# Recognizing a MaoC family dehydratase with a nanobody

A surface that mixes hydrocarbon, polar groups and charges asks a binder to cover the oily parts without stranding the rest away from water. The MaoC family dehydratase N-terminal domain-containing protein of Calidifontibacillus erzurumensis poses this problem at a site built from helices, strands and loops. The binder here is a nanobody of 112 residues. All structures and effects of edits come from computational prediction, and none has been measured.

Target sequence: MHYSSFIGKKTETVSIIIPRNIVREYAETVGLSLDIYTDVEKAREAGYPDLVLPATYPVLFWRYVKIPWLDLNLPLIHGKQSFSYNEPLVANQTYDCFIQLTDVSEKEKGNFLLQFLTHRLVITKNGDEAATATSVLILKNEKK

Starting nanobody: EVQLVESGGGLVQAGGSLRLSCVASGITIGFDLLAWYRQPPGNERDWVATIDFGIPSYADSVKGRFTVSRDNAKNTLYLQMNSLEPEDTATYYCWDFFRNIWGQGTLVTVSS

The two are predicted to dock like this:
């Protein structure tokens, strides 16, 4: 597939709320114990209205978004991952999310073509960007 | 039917290695959050390792010795266990976070 023709394309936007119990359970499952992830009263003492989502949580927003140009059942290799925050994400708040294909590059290696697909997952609250997660996904195909 | 099936457990000498597999059927694991837990004999189930998208996390007791990974083409989660100690003796379970599905477990026994 010629992914370069989809550079700049955005998914439909979805609205997402992460329940408090999911945030707490996630924190435990990734080995995080800070009170702002698990104890609502401590999170409120720190100035947040509810539990704070751990910094790595945004990659899980991929599960809520349909991506018309990419079949997630492909044998995708996960490459580089980065995050950017304008504000922490908080449980029981409504966020909007979409994914954009921002770059496609290719490299020939022997008999294979490697395609590097850069996707930017964007999370907004009330129209303002709250956070992003940028993922490089890699497809390896034999040459035509 | 959605299932997670662990394999690769067995008896191993201290200092040895094992690789556990967890094969999913009835679902595609994709980028879902998957984890390994273990239950030592007579004890509660303890968290071991998680792979979140492509991001691994480890309990302090296994850090540097265990490696979690996934192979999406094979719909399989792995746990590579090196430098095994008798304290690693447990039944090991894989777990799908969002679906709240556990495998049946695979027993690992580490002899001194």
């Amino acid at each position: 597939m010629h992914y370069s023709s989809f550079i700049g394309k955005k998914t439909e936007t979805v609205s997402i709320i992460i329940p408090r119990n999911i945030v707490r359970e996630y924190a435990e499952t990734v080995g995080l114990s800070l009170d702002i992830y698990t104890d609502v009263e401590k999170a409120r003492e720190a100035g947040y209205p509810d539990l704070v989502l751990p910094a790595t949580y945004p990659v899980l927003f991929w599960r809520y978004v349909k991506i018309p140009w990419l079949d997630l059942n492909l044998p995708l290799i996960h490459g580089k991952q980065s995050f950017s925050y304008n504000e922490p994400l908080v449980a029981n708040q409504t966020y909007d999310c979409f994914i954009q294909l921002t770059d496609v590059s290719e490299k020939e290696k022997g008999n294979f073509l490697l395609q590097f697909l850069t996707h930017r997952l964007v999370i907004t609250k009330n129209g303002d960007e709250a956070a992003t997660a940028t993922s490089v996904l890699i497809l390896k195909n034999e040459k035509k | 039917e959605v299932q997670l099936v662990e394999s690769g457990g067995g008896l191993v000498q201290a200092g040895g290695s094992l690789r556990l597999s967890c094969v999913a059927s009835g679902i595609t694991i994709g980028f879902d959050l998957l984890a390994w837990y273990r239950q030592p004999p007579g004890n509660e189930r303890d968290w071991v390792a998680t792979i979140d998208f492509g991001i691994p996390s480890y309990a302090d007791s296994v850090k540097g010795r265990f490696t979690v990974s996934r192979d999406n083409a094979k719909n399989t989660l792995y746990l590579q266990m090196n430098s095994l100690e008798p304290e690693d003796t447990a039944t090991y379970y894989c777990w799908d976070f969002f679906r709240n599905i556990w495998g049946q477990g695979t027993l690992v026994t580490v002899s001194s």

Residues are numbered sequentially along each chain, without an antibody numbering scheme. The starting nanobody meets the target's helix around Y26 and T29 with all three CDRs and part of its framework, while CDR1 and CDR2 also reach nearby strands. Each variant is compared with the running best, initially the starting design.

## 1. L33R

The CDR1 edit L33R is predicted to weaken binding greatly. The original leucine lies against the target's Y26 and L60, whereas the arginine variant cannot be placed on the target with confidence. A long, charged side chain probably suits these largely nonpolar neighbours poorly.

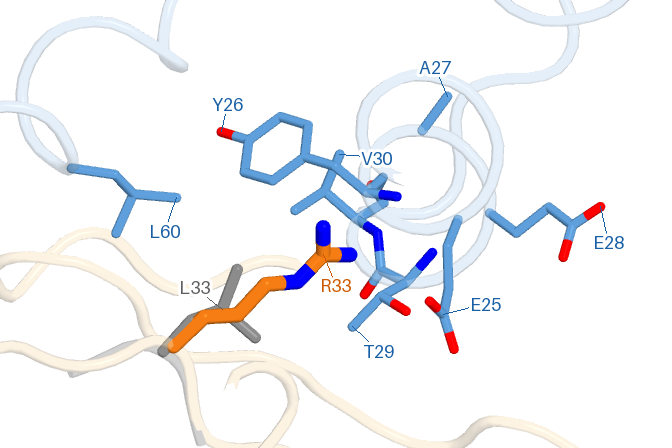
L33R, with the variant laid onto the earlier pose, shows the old side chain in gray, the new in orange and target residues including Y26, T29 and L60 in blue. Here and below, any dashes link polar atoms that lie close in one sampled model; the text goes by what most predictions agree on, which may be fewer bonds.

## 2. D52E

With D52E in CDR2, predicted binding is sharply reduced. The aspartate hydrogen-bonds to the target's Y26 and touches both Y26 and L60. Glutamate keeps the Y26 interactions but leaves L60. Binder F31 gains contact with target W62, yet binder I55 comes away from target T56 and F83. The extra methylene may push CDR2 out of position, a cost that the surviving hydrogen bond does not cover.

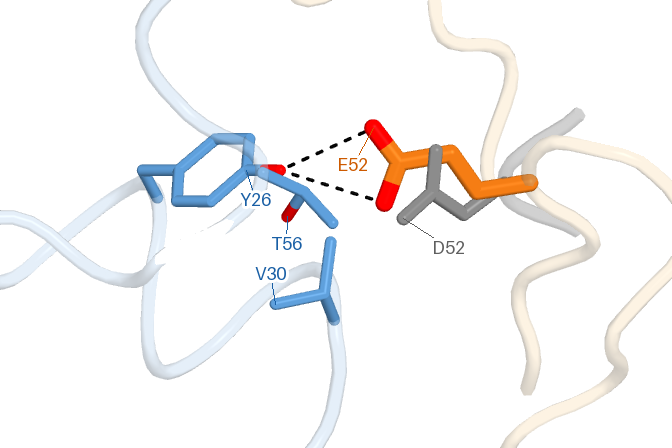
D52E is shown near target Y26, V30 and T56, with the old binder laid onto the new pose.

## 3. I55T

I55T, also in CDR2, gives a far poorer predicted binder. Isoleucine rests on the target's T56 and F83, and with threonine no reliable arrangement of the complex emerges. Threonine keeps the branch at the beta carbon but is shorter and carries a hydroxyl, so the hydrocarbon reach of isoleucine seems to matter.

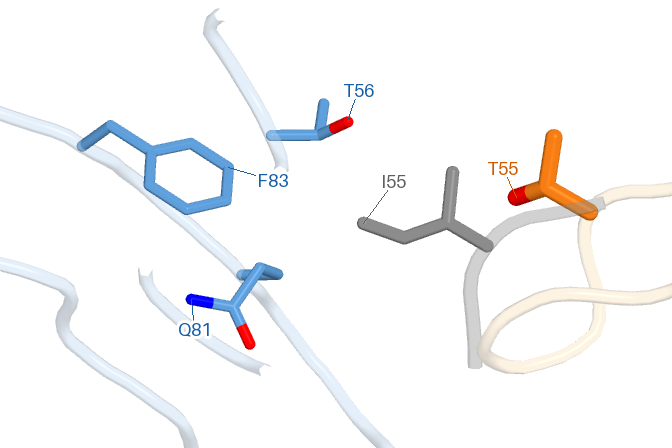
I55T is shown with target T56, Q81 and F83.

## 4. L33Y

L33Y is predicted to be very harmful. Leucine's contacts with target Y26 and L60 give way to an uncertain binding mode. An aromatic ring could in principle pair with Y26, but tyrosine is probably too broad and rigid for the space available.

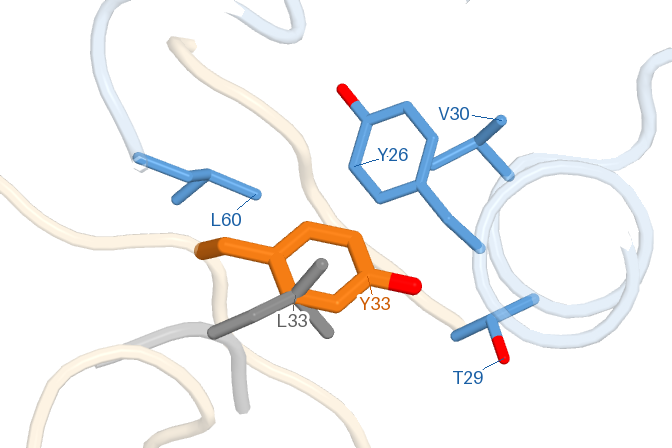
L33Y is shown among target Y26, T29, V30 and L60.

## 5. L33K

Predicted binding is greatly reduced by L33K, and again the complex has no dependable geometry. Lysine is slender and flexible, but it lacks leucine's fork and ends in a charge. Beside target Y26 and L60, it plausibly fills the space badly while giving up favorable contact with water.

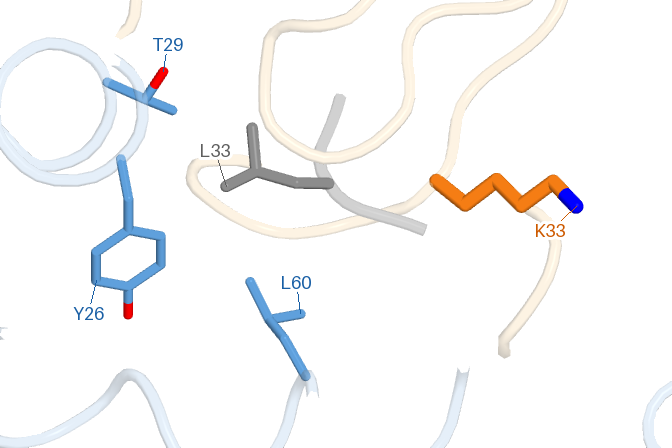
L33K is shown beside target Y26, T29 and L60.

## 6. D52F

The D52F variant is a much poorer predicted binder. Phenylalanine gives up the hydrogen bond to target Y26 and lies against Y26, V59 and L60. Binder F31 also gains target W62, and binder L33 gains target T29. However, binder I55 loses target T56 and F83, just as it does with D52E. Two chemically different side chains, both larger than aspartate, produce the same loss, which points to size as the difficulty.

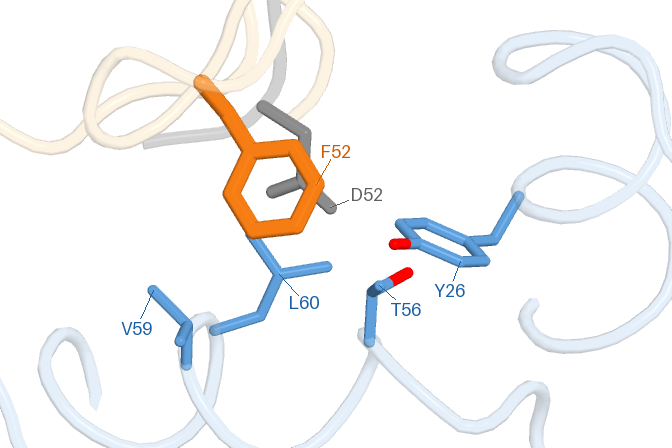
D52F is shown with target Y26, T56, V59 and L60.

## 7. F97W

In CDR3, F97W is predicted to weaken binding severely. Phenylalanine covers I22, E25 and Y26 along a target helix, while the tryptophan variant finds no convincing placement. Both residues are aromatic, so the likely obstacle is the larger outline of the fused rings.

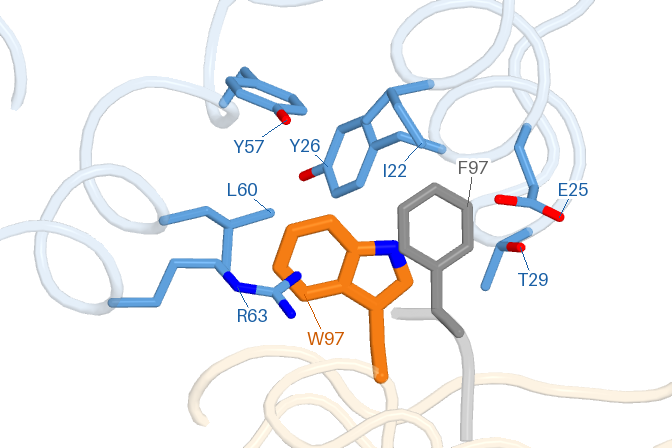
F97W is shown with target residues including I22, E25, Y26 and T29.

## 8. L33I

L33I is predicted to be strongly harmful. Isoleucine has the same atoms as leucine, yet the fit against target Y26 and L60 is replaced by another unresolved complex. Charge and bulk cannot explain this result. Together with the arginine, tyrosine and lysine variants, it suggests that the position depends on leucine's particular shape, either for the interface or for the nanobody's own structure.

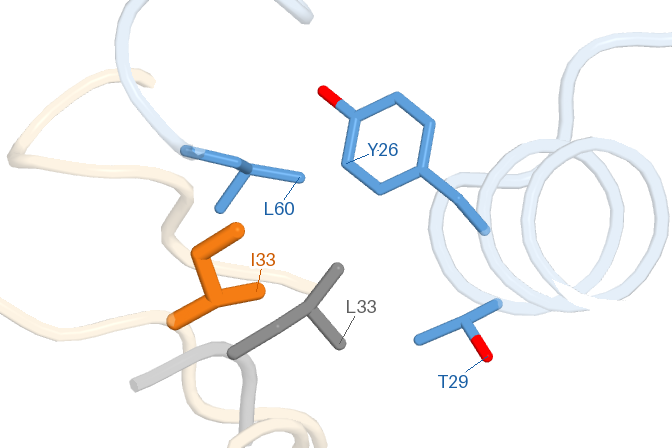
L33I is shown next to target Y26, T29 and L60.

## 9. T50Y

The CDR2 edit T50Y yields a far poorer predicted binder. The threonine touches target T29 and hydrogen-bonds to its backbone, whereas the tyrosine variant's position on the target is left in doubt. Tyrosine also has a hydroxyl, but holds it much farther out, and its ring probably prevents so close an approach to the helix.

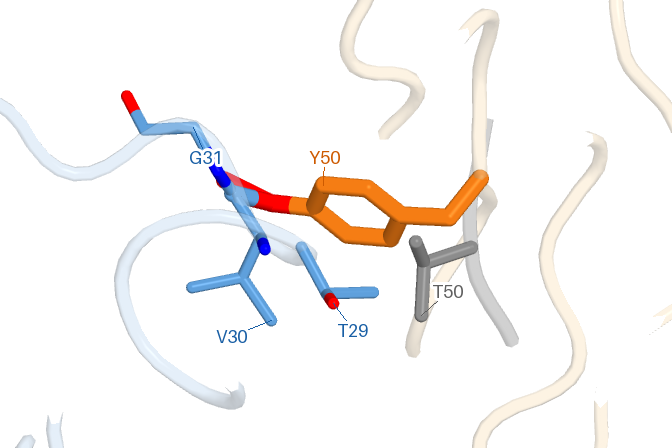
T50Y is shown facing target T29, V30 and G31.

## 10. D52V

D52V is predicted to strengthen binding. Valine retains aspartate's contacts with target Y26 and L60 and gives up the hydrogen bond to Y26. Removing a carboxylate from these nonpolar surroundings plausibly saves more in desolvation than that bond supplies. Unlike glutamate and phenylalanine, valine is compact, and binder I55 stays against target T56 and F83. This variant becomes the running best.

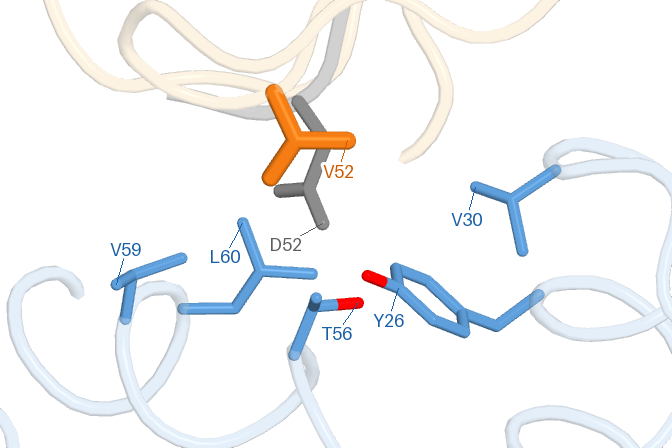
D52V is shown with target Y26, V30, T56, V59 and L60.

## 11. I55K

Added to D52V, the edit I55K is predicted to weaken binding greatly. In the running best, isoleucine touches target T56, Q81 and F83, but with lysine the model settles on no trustworthy complex. A short polar residue and a long charged one both fare badly here, suggesting that this patch favors a branched hydrocarbon.

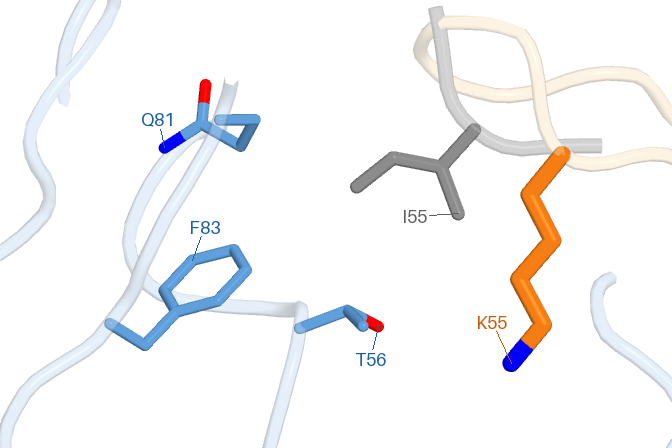
I55K is shown beside target T56, Q81 and F83.

## 12. N100K

With N100K in CDR3, predicted binding is improved. The asparagine has no consistent contact with the target, while lysine forms a salt bridge with target E25. Binder F97 also gains contact with target T29. In contrast to the lysines at binder positions 33 and 55, this one finds an opposite charge and displaces no established contact, which probably explains the benefit. The running best now carries D52V and N100K.

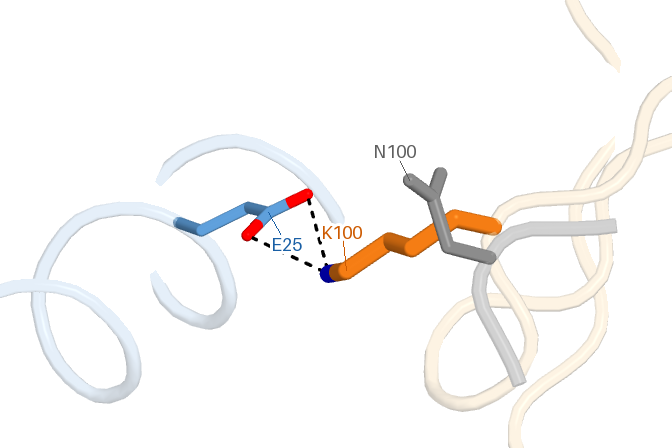
N100K is shown with target E25.

## 13. A35L

A35L, in CDR1, makes a poorer predicted binder. Alanine only grazes target T29, and leucine makes fuller contact with it. In exchange, binder T50 loses its packing against T29 and binder I55 loses target T56. The added bulk appears to disturb neighbours that already fit, and the edit is not kept.

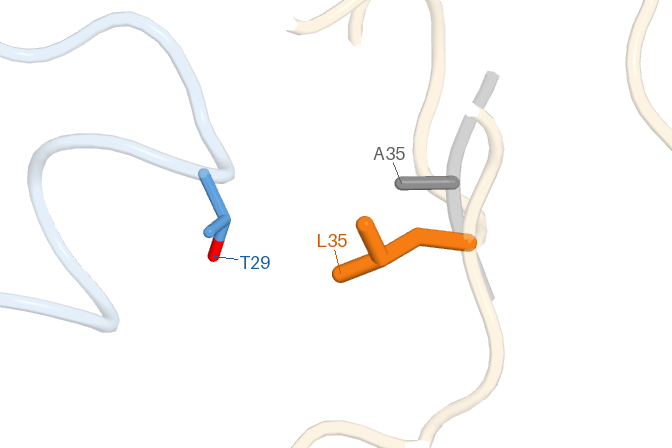
A35L is shown next to target T29.

## 14. F97L

Predicted binding is reduced by F97L. Phenylalanine spans target I22, E25, Y26 and T29, whereas leucine reaches only E25 and Y26. Binder L33 gains contact with T29 and binder Y37 a hydrogen bond to it, but the binder's F31, V52 and I55 lose the target's L137, L60 and T56, respectively. Considered alongside F97W, this suggests that phenylalanine is well sized for the helix surface, and it stays.

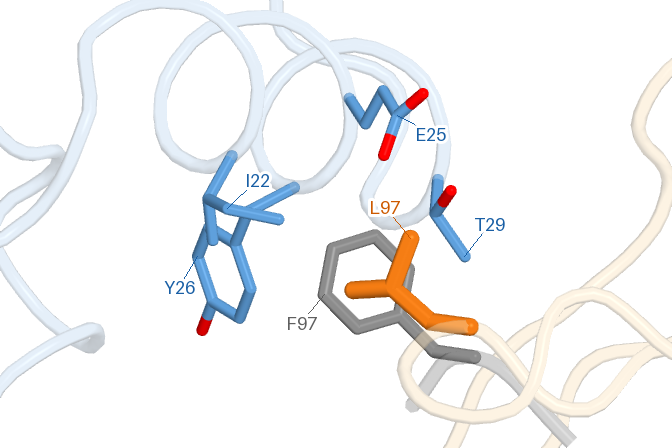
F97L is shown with target I22, E25, Y26 and T29.

## 15. G54A

The CDR2 edit G54A is predicted to be harmless, leaving binding about the same. Glycine scarcely meets target H78, while alanine rests against it, and binder L33 gains contact with target L60. The contacts do not explain why these additions bring no benefit. The running best keeps its glycine.

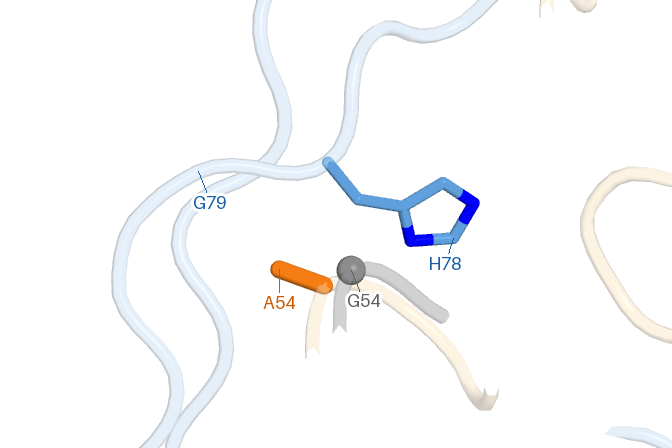
G54A is shown near target H78 and G79.

## The resulting design

The best design overall carries D52V and N100K. It is a far better predicted binder than the start, and its interface is modelled with confidence.

Final nanobody: EVQLVESGGGLVQAGGSLRLSCVASGITIGFDLLAWYRQPPGNERDWVATIVFGIPSYADSVKGRFTVSRDNAKNTLYLQMNSLEPEDTATYYCWDFFRKIWGQGTLVTVSS

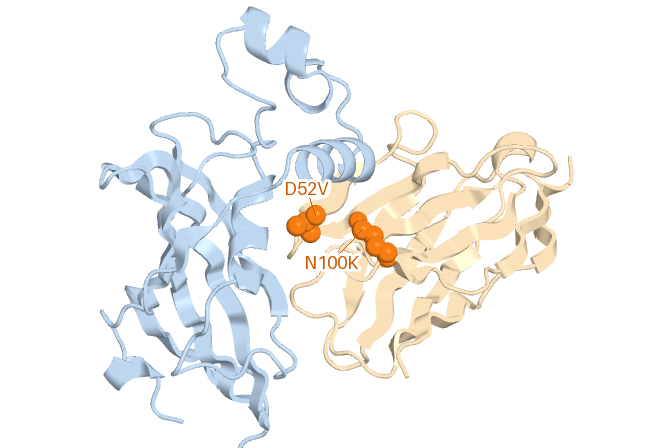
The whole final complex shows the target in pale blue, the binder in pale orange and the side chains that differ from the start as orange spheres.

## What this target wants from a binder

The predictions favor closely fitted nonpolar side chains around the target's Y26 and L60: leucine at binder position 33, compact valine at 52 and phenylalanine at 97. They also favor isoleucine at binder position 55, against target T56, Q81 and F83. Near target T29, small residues are preferred, with alanine at binder position 35 and threonine at 50, the latter bonding to the target's backbone. Positive charge is favored at binder position 100, where lysine can pair with target E25.

Other contacts support the final model, although no variant tests them. The binder's F31 and F53 cover target W62 and H78, its F98 meets target L60 and R63, and its W47 lies along target T29 to G31. The binder's G30, R70 and N72 hydrogen-bond to target H78.

The predictions disfavor polar or charged replacements at binder positions 33 and 55, extra bulk at 35, 50, 52 and 97, and a smaller side chain at 97. Even an isomer is poorly tolerated at 33. They give little reason to add a contact or preserve a hydrogen bond when doing so pulls CDR2 away from the target.